Scientist: How does a binder cover exposed nonpolar side chains when charged ones sit close by? That is the problem at this site on a Desulfovibrionaceae response regulator, a protein with CheY-like receiver, AAA-type ATPase and DNA-binding domains.

The target sequence is: MIPARVMIVEDEAITAMATGAMLKRLGHQVLAAVGSGQEAINAFRRQRPDLVLMDIRLDGDLDGIETAKLLRRDSDVPVVFVSAYVDNGTRNRAAEAKPFDFLPKPLDEYDLQALLNRLLPEASR

The starting minibinder, 66 residues long, is: GREAIRQLKEIEEALKKTFYALFPIYHNPKEVSEKQKETVDDMTLDTYKALMRAKQIREDLERRLQ

A model of the two together, with the target as the first chain:
């Protein structure tokens, strides 16, 4: 199995640390953990991840949906949205970014493993 | 209402303190057995989940009071 290089976009530090710990236990790499949409764009330009875990709600000018749209304008990077609450309007906006999946908060290791198995089918034979 | 929101914020702070106490042991254990490490790993991630659930409830209450 080749480890996936994952970018975490999450403005709450404990959530980012826990997500990173889960990925590491599953044998994957945290390429970057950033707290804003602009930081995500900057980090993406420096080094392309294999997967982006994107909190839909981010502080600042760019929410997670608009950030995902910008990243995917010039790439086909898979984006998975992570959210605690999503109304139908927000879900419809998020679908416009053509995400690979949606995951609920709080993330758990089982859900994250299932996601990564679908993304990396060689590991799931 | 507002009292439940204050209580959840206090619970969140206690869970944050617990997480920060457990996380160094989880990440780089020094004096724990392998079985004790497994328990600490479980506690660390369970604490994270409890914190996030408390936060979700609090934020939902805050939205309803808007």
């Amino acid at each position: 199995m080749i480890p996936a290089r994952v970018m975490i976009v999450e403005d709450e530090a404990i959530t980012a640390m826990a997500t990173g710990a889960m990925l590491k236990r599953l044998g994957h790499q945290v390429l970057a953990a950033v707290g804003s949409g602009q930081e995500a764009i900057n980090a993406f330009r420096r080094q392309r991840p294999d997967l982006v875990l994107m909190d839909i709600r981010l502080d600042g000018d760019l929410d997670g949906i608009e950030t995902a749209k910008l990243l995917r304008r010039d790439s086909d990077v898979p984006v998975v949205f992570v959210s605690a609450y999503v109304d139908n309007g927000t879900r419809n906006r998020a679908a416009e970014a053509k995400p690979f999946d949606f995951l609920p908060k709080p993330l758990d290791e089982y859900d994250l493993q299932a996601l990564l198995n679908r993304l990396l089918p060689e590991a799931s034979r | 209402g507002r009292e439940a929101i204050r209580q959840l914020k206090e619970i969140e702070e206690a869970l944050k303190k617990t997480f920060y106490a457990l996380f160094p042991i989880y990440h780089n254990p020094k004096e724990v057995s392998e079985k004790q490490k497994e328990t600490v790993d479980d506690m660390t991630l369970d604490t994270y989940k409890a914190l996030m659930r408390a936060k979700q409830i609090r934020e939902d209450l805050e939205r309803r009071l808007q």

Colleague: The structures and outcomes here are all computed, and none is measured experimentally.

Scientist: What happens with Phe19 to Ile, in the binder's first helix?

Colleague: It ranks about the same, so the start remains the current lead. Phenylalanine lies against the target's Ile14, Met17 and Ala18. The smaller isoleucine gives up Ala18, but binder Leu45 picks up that contact, which may compensate.

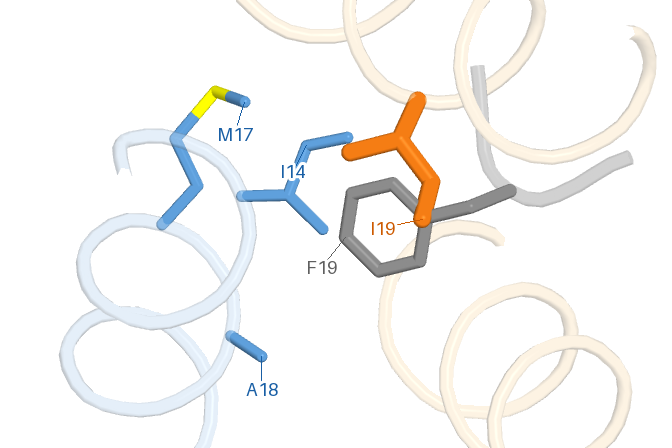
Phe19 to Ile beside target Ile14, Met17 and Ala18, with the old side chain gray, the new one orange and target residues blue. In every panel, a dashed line is a polar contact in that particular model; the text goes by what most predictions agree on, which may be fewer bonds.

Scientist: And Arg53 to Leu with Gln56 to Tyr, in the second helix?

Colleague: That design ranks worse. Beforehand, Arg53 has no stable contact, while Gln56 hydrogen-bonds to the backbone of target Lys105. Afterward, the binder cannot be placed reliably. Losing that bond is a plausible cause, but the mutations are not separated.

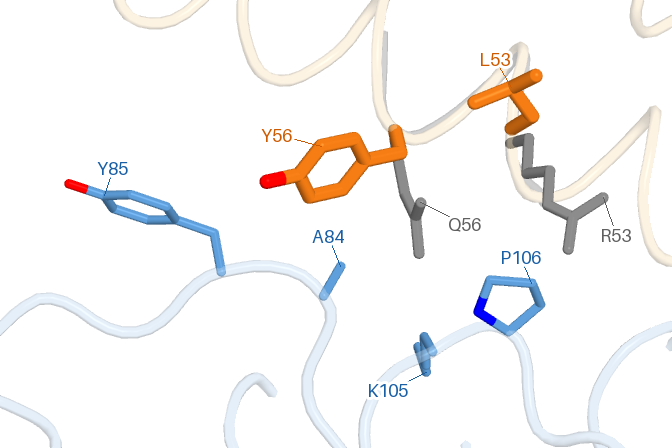
Arg53 to Leu and Gln56 to Tyr, overlaid on the earlier pose near target Ala84, Tyr85, Lys105 and Pro106.

Scientist: What about Met52 to Asn, in the same helix?

Colleague: The ranking is essentially unchanged, and methionine stays. Either side chain rests on target Pro106, so this loop contact appears to tolerate a shorter, polar residue.

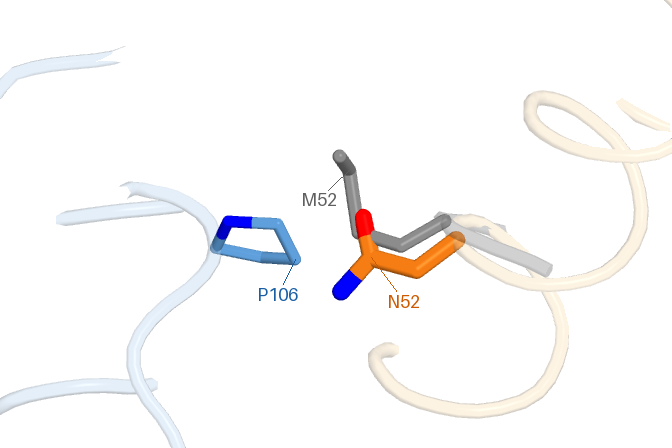
Met52 to Asn near target Pro106, with the old binder overlaid on the new pose.

Scientist: How does Tyr48 to Val with Lys49 to Glu fare?

Colleague: It is expected to hurt. Tyr48 spans the target's Ile14, Thr15, Ala18, Met22 and Pro106, while Lys49 grazes target Asp108. The variant has no trustworthy pose. Valine probably covers too little of that surface, and glutamate could repel the aspartate, but either might be responsible.

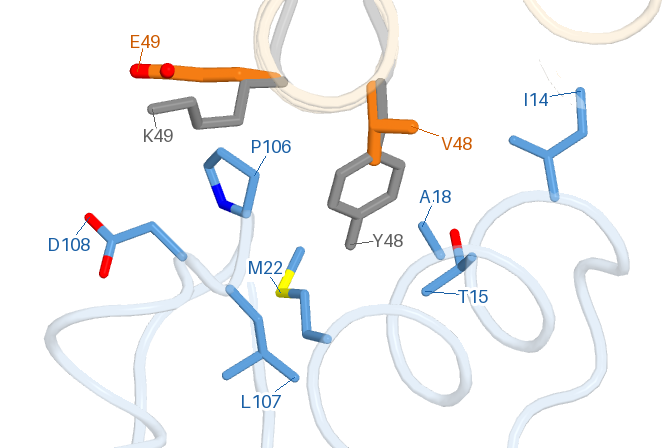
Tyr48 to Val and Lys49 to Glu, overlaid on the earlier pose near target Ile14, Ala18, Met22, Pro106 and Asp108.

Scientist: What does Asp41 to Leu do, earlier in that helix?

Colleague: It ranks far better and becomes the current lead. Aspartate only brushes target Arg25, whereas leucine settles against it. Arginine has a hydrocarbon stretch beneath its charged tip, which may suit a nonpolar partner. Further along, binder Leu45 reaches target Ala18, Tyr48 hydrogen-bonds to the backbone of target Leu107, and Lys49 forms a salt bridge with target Asp108. Although Tyr48 leaves target Met22, the helix seems better seated.

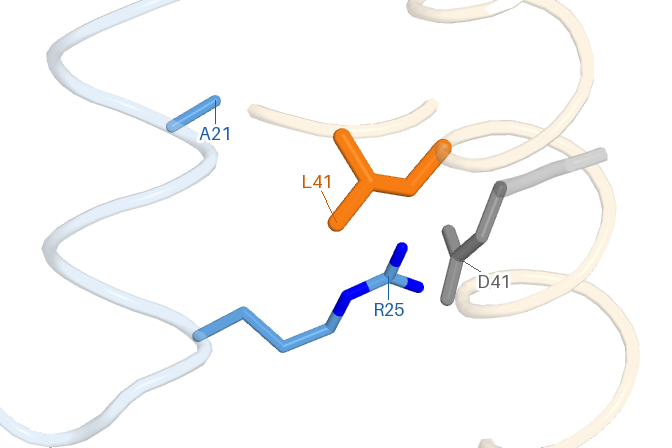
Asp41 to Leu beside target Ala21 and Arg25.

Scientist: From there, what about Phe23 to Tyr with Leu41 to Lys?

Colleague: The pair ranks far worse. Position 23 still meets target Met17 and position 41 still meets target Arg25, but binder Tyr48 loses its backbone hydrogen bond. Placing lysine's positive charge beside arginine is a likely liability, though the added hydroxyl at 23 could contribute.

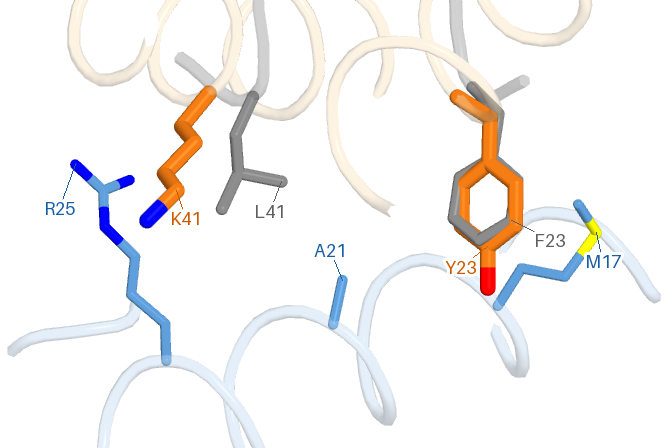
Phe23 to Tyr and Leu41 to Lys near target Met17, Ala21 and Arg25.

Scientist: And Arg53 to Lys?

Colleague: It makes little difference and is not kept. In the current lead, Arg53 touches target Pro106. Lysine keeps the charge without holding that contact, suggesting the contact contributes little.

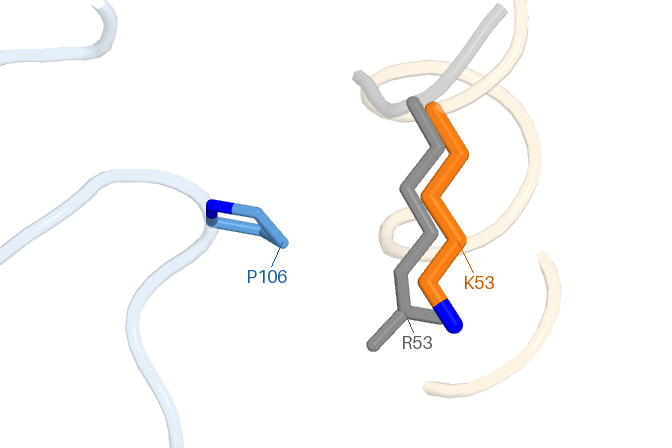
Arg53 to Lys beside target Pro106.

Scientist: How does Tyr20 to Ile, in the first helix, compare?

Colleague: It ranks worse. The tyrosine covers target Ile14 and Met17, while isoleucine finds no lasting partner. Binder Tyr48 also loses its hydrogen bond and Lys49 its salt bridge, so the ring's reach may help position both helices.

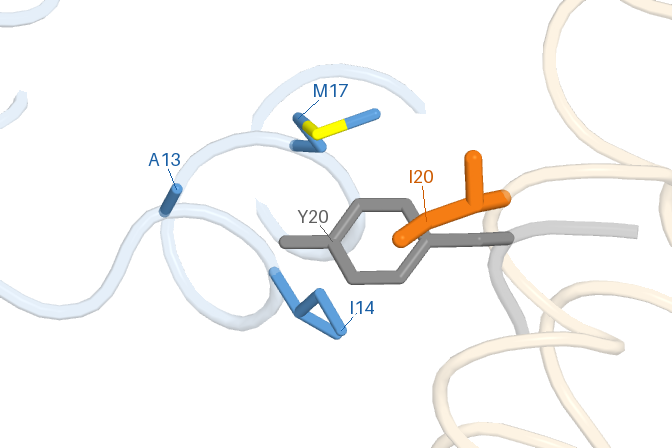
Tyr20 to Ile near target Ala13, Ile14 and Met17.

Scientist: What about Phe19 to Trp together with Leu45 to Phe?

Colleague: That is expected to hurt a great deal. Tryptophan keeps the same partners, but position 45 shifts from target Ala18 and Met22 to target Ala21, Met22 and Arg25. The added bulk may fit poorly, although the contacts alone do not explain so large a drop or say which mutation causes it.

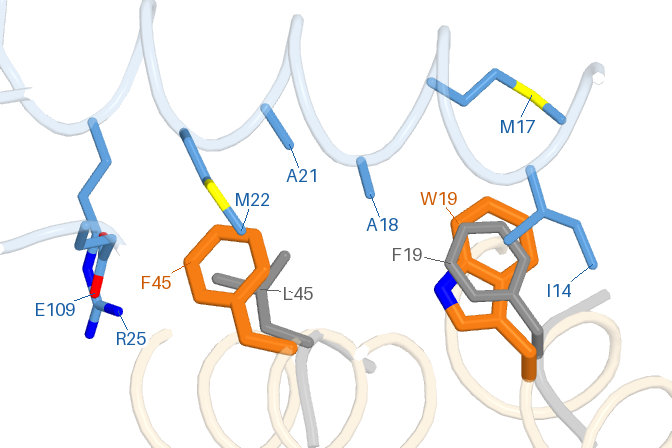
Phe19 to Trp and Leu45 to Phe near target Ile14, Met17, Ala18, Ala21, Met22 and Arg25.

Scientist: And Met52 to Glu?

Colleague: This design ranks better and takes over as the current lead. Glutamate keeps methionine's contact with target Pro106 and adds target Lys105, while binder Tyr48 gains packing against target Ile14, Met22 and Leu107. The lysine's positive charge may favor an acid here, although no salt bridge is predicted and the negative target Glu12 is also close.

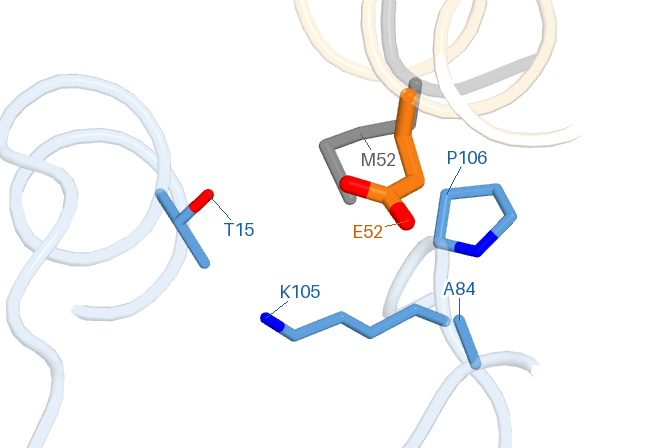
Met52 to Glu near target Thr15, Ala84, Lys105 and Pro106.

Scientist: What does Arg53 to Tyr do on that background?

Colleague: It ranks about level, so arginine stays. The ring takes over the contact with target Pro106 with no evident advantage.

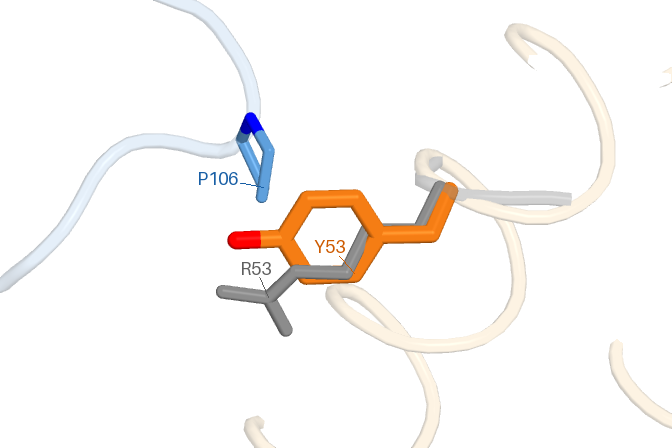
Arg53 to Tyr beside target Pro106.

Scientist: How about Glu59 to Met, further along the second helix?

Colleague: No real change is expected, and the current lead stands. The salt bridge to target Arg57 disappears, as does binder Arg63's contact with target Tyr85. Exposed charge pairs compete with water, which may be why this one seems dispensable.

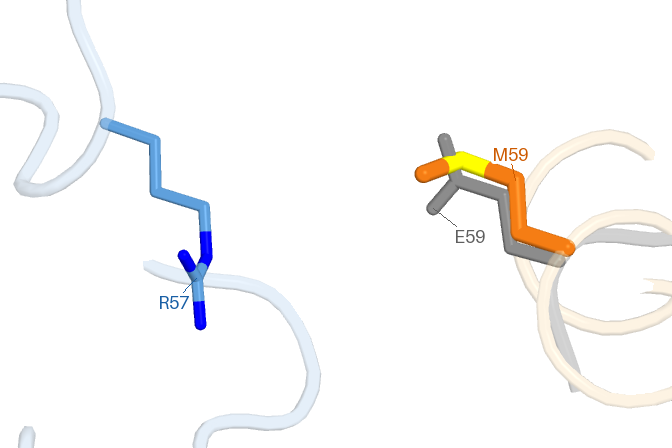
Glu59 to Met near target Arg57.

Scientist: And Arg53 to Asp?

Colleague: The ranking holds steady, and the mutation is left behind. The short aspartate only skims target Pro106, where arginine rests against it. Even a charge reversal seems tolerated here.

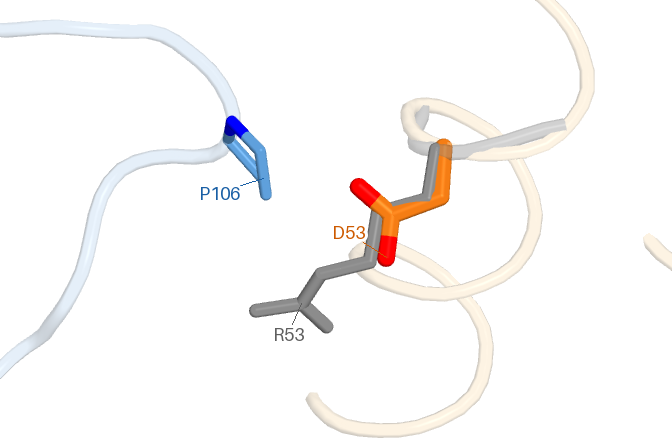
Arg53 to Asp beside target Pro106.

Scientist: What comes of Lys49 to Ala with Lys55 to His?

Colleague: It roughly ties with the current lead, which stays. Alanine, like Lys49, touches target Pro106, while histidine loses Lys55's salt bridge to target Glu12. Elsewhere, binder Glu38 gains a backbone hydrogen bond to target Arg25, but binder Asp42 nears the like-charged target Glu109. Gains and losses may cancel.

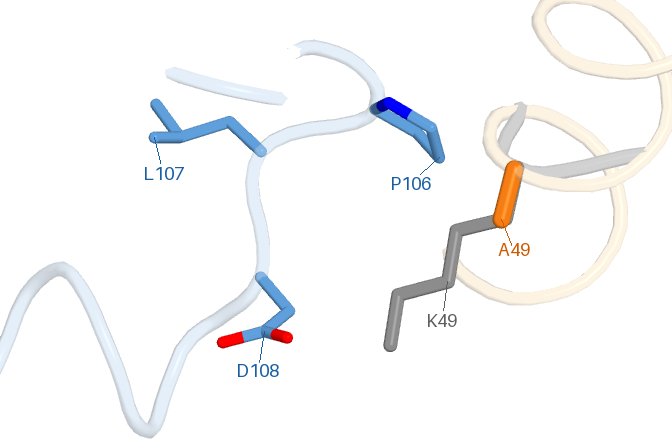
Lys49 to Ala near target Pro106, Leu107 and Asp108.

Scientist: How does Phe23 to Arg with Leu41 to Tyr rank?

Colleague: It ranks worse. Arginine still meets target Met17, and tyrosine keeps target Arg25 while adding target Ala21 and a hydrogen bond to target Glu109. However, binder Phe19 loses target Ala18, and Tyr48 loses target Met22. A new hydrogen bond does not guarantee a better design, and neither mutation can be blamed alone.

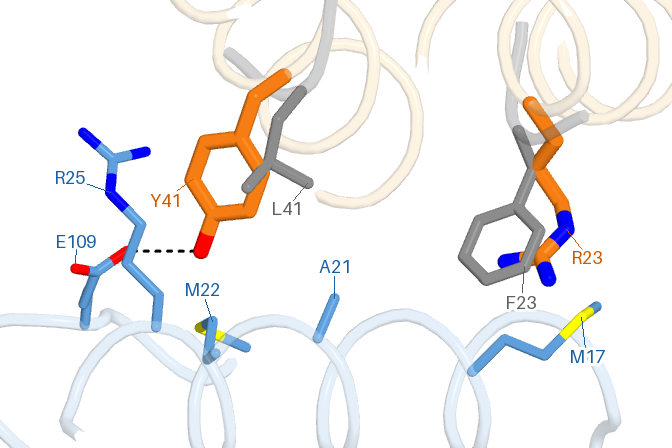
Phe23 to Arg and Leu41 to Tyr near target Met17, Ala21, Met22, Arg25 and Glu109.

Scientist: And Phe23 to Leu with Leu45 to Asn?

Colleague: Together they are expected to hurt. Position 23 now scarcely reaches target Met17, and position 45 keeps only glancing contact with target Ala18 and Met22. Both cover nonpolar surface less well, so either could account for the decline.

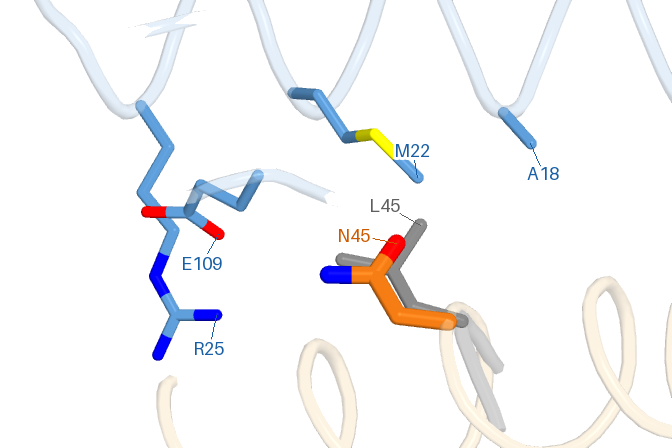
Leu45 to Asn near target Ala18, Met22, Arg25 and Glu109.

Scientist: What about Phe23 to Trp with Pro29 to Ser, the latter in the binder's loop?

Colleague: They are expected to help, and both enter the current lead. Tryptophan's broader ring keeps target Met17 and extends to target Ala21, which binder Tyr26 also regains. Position 29 has no persistent contact before or after. That makes the ring the likelier explanation, but serine could act through the loop's shape.

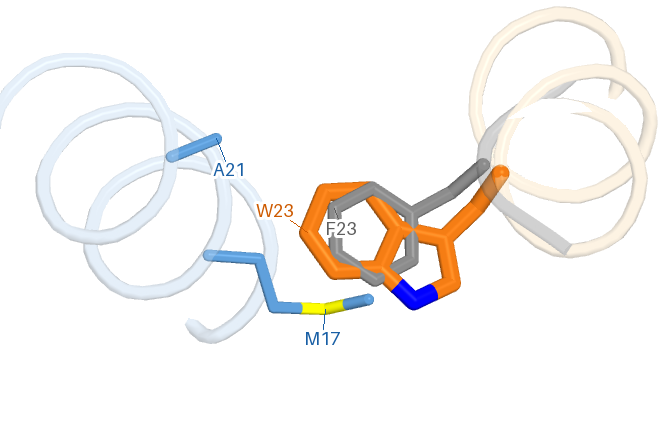
Phe23 to Trp beside target Met17 and Ala21.

Scientist: How does Pro24 to Asp with Arg53 to Tyr compare?

Colleague: It ranks much the same, so neither is kept. Position 24, in the first helix, has no steady partner with either residue, and position 53 stays against target Pro106.

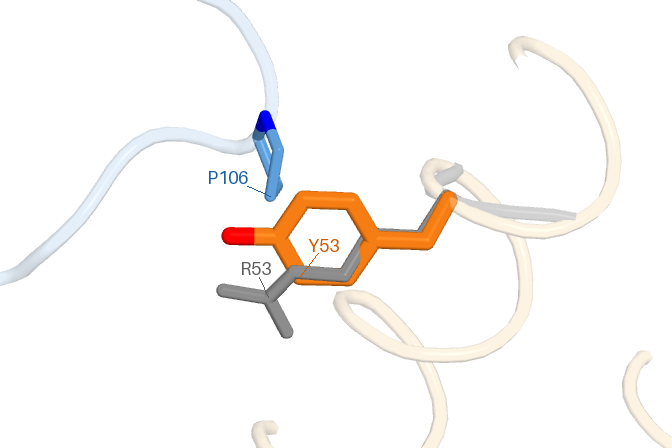
Arg53 to Tyr next to target Pro106.

Scientist: And Phe19 to Ile on this background?

Colleague: Here it ranks worse. Isoleucine holds target Ile14 but loses target Met17. The binder's Tyr20, Tyr26 and Tyr48 also slip from the target's Met17, Ala21 and Ile14, respectively. The same mutation is neutral in the starting design, so its cost appears to depend on the surrounding residues.

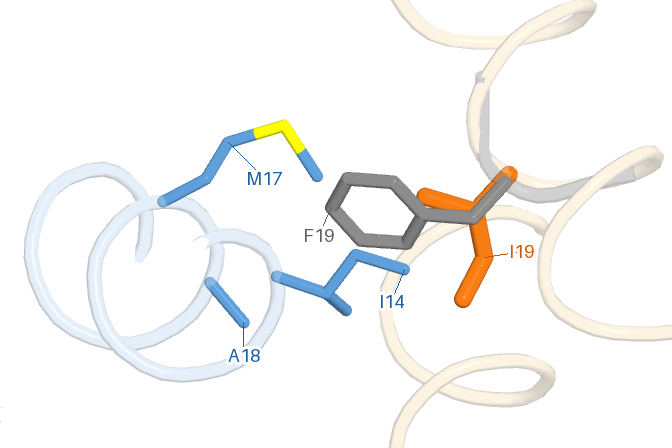
Phe19 to Ile near target Ile14, Met17 and Ala18.

Scientist: Which design ranks best overall?

Colleague: The one carrying Phe23 to Trp, Pro29 to Ser, Asp41 to Leu and Met52 to Glu. It ranks far better than the start, and its interface is predicted with confidence.

Its sequence is: GREAIRQLKEIEEALKKTFYALWPIYHNSKEVSEKQKETVLDMTLDTYKALERAKQIREDLERRLQ

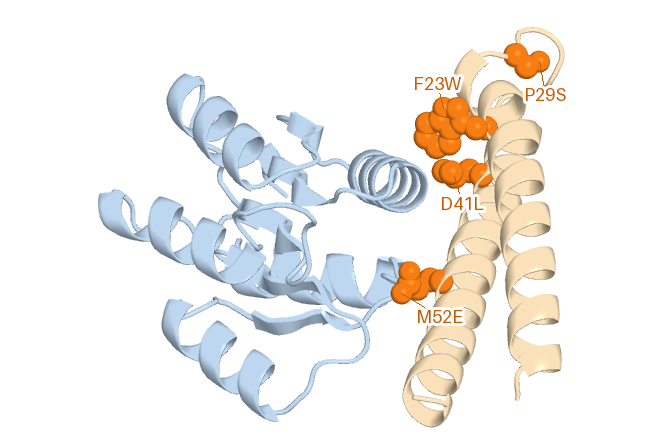
The whole final complex, with the target pale blue, the binder pale orange and side chains that differ from the start as orange spheres.

Scientist: So what does this target want from a binder?

Colleague: The predictions favor aromatic cover over the target's Ile14, Met17 and Ala21, supplied by binder Phe19, Tyr20, Trp23 and Tyr26. On the second helix, they favor leucine at 41 against target Arg25 and a medium-sized nonpolar residue at 45 over target Ala18 and Met22. Binder Tyr48 links that helical patch to the target's Pro106 and Leu107, while Glu52 lies beside target Lys105 and Gln56 hydrogen-bonds to that lysine's backbone.

Binder position 53 is permissive, and the salt bridges from 55 and 59 look optional. The predictions disfavor isoleucine at 20 and, in the best design, at 19. With less certainty, since these come from paired mutations, they also argue against lysine or tyrosine at 41, a bulky or polar residue at 45, and a small one at 48.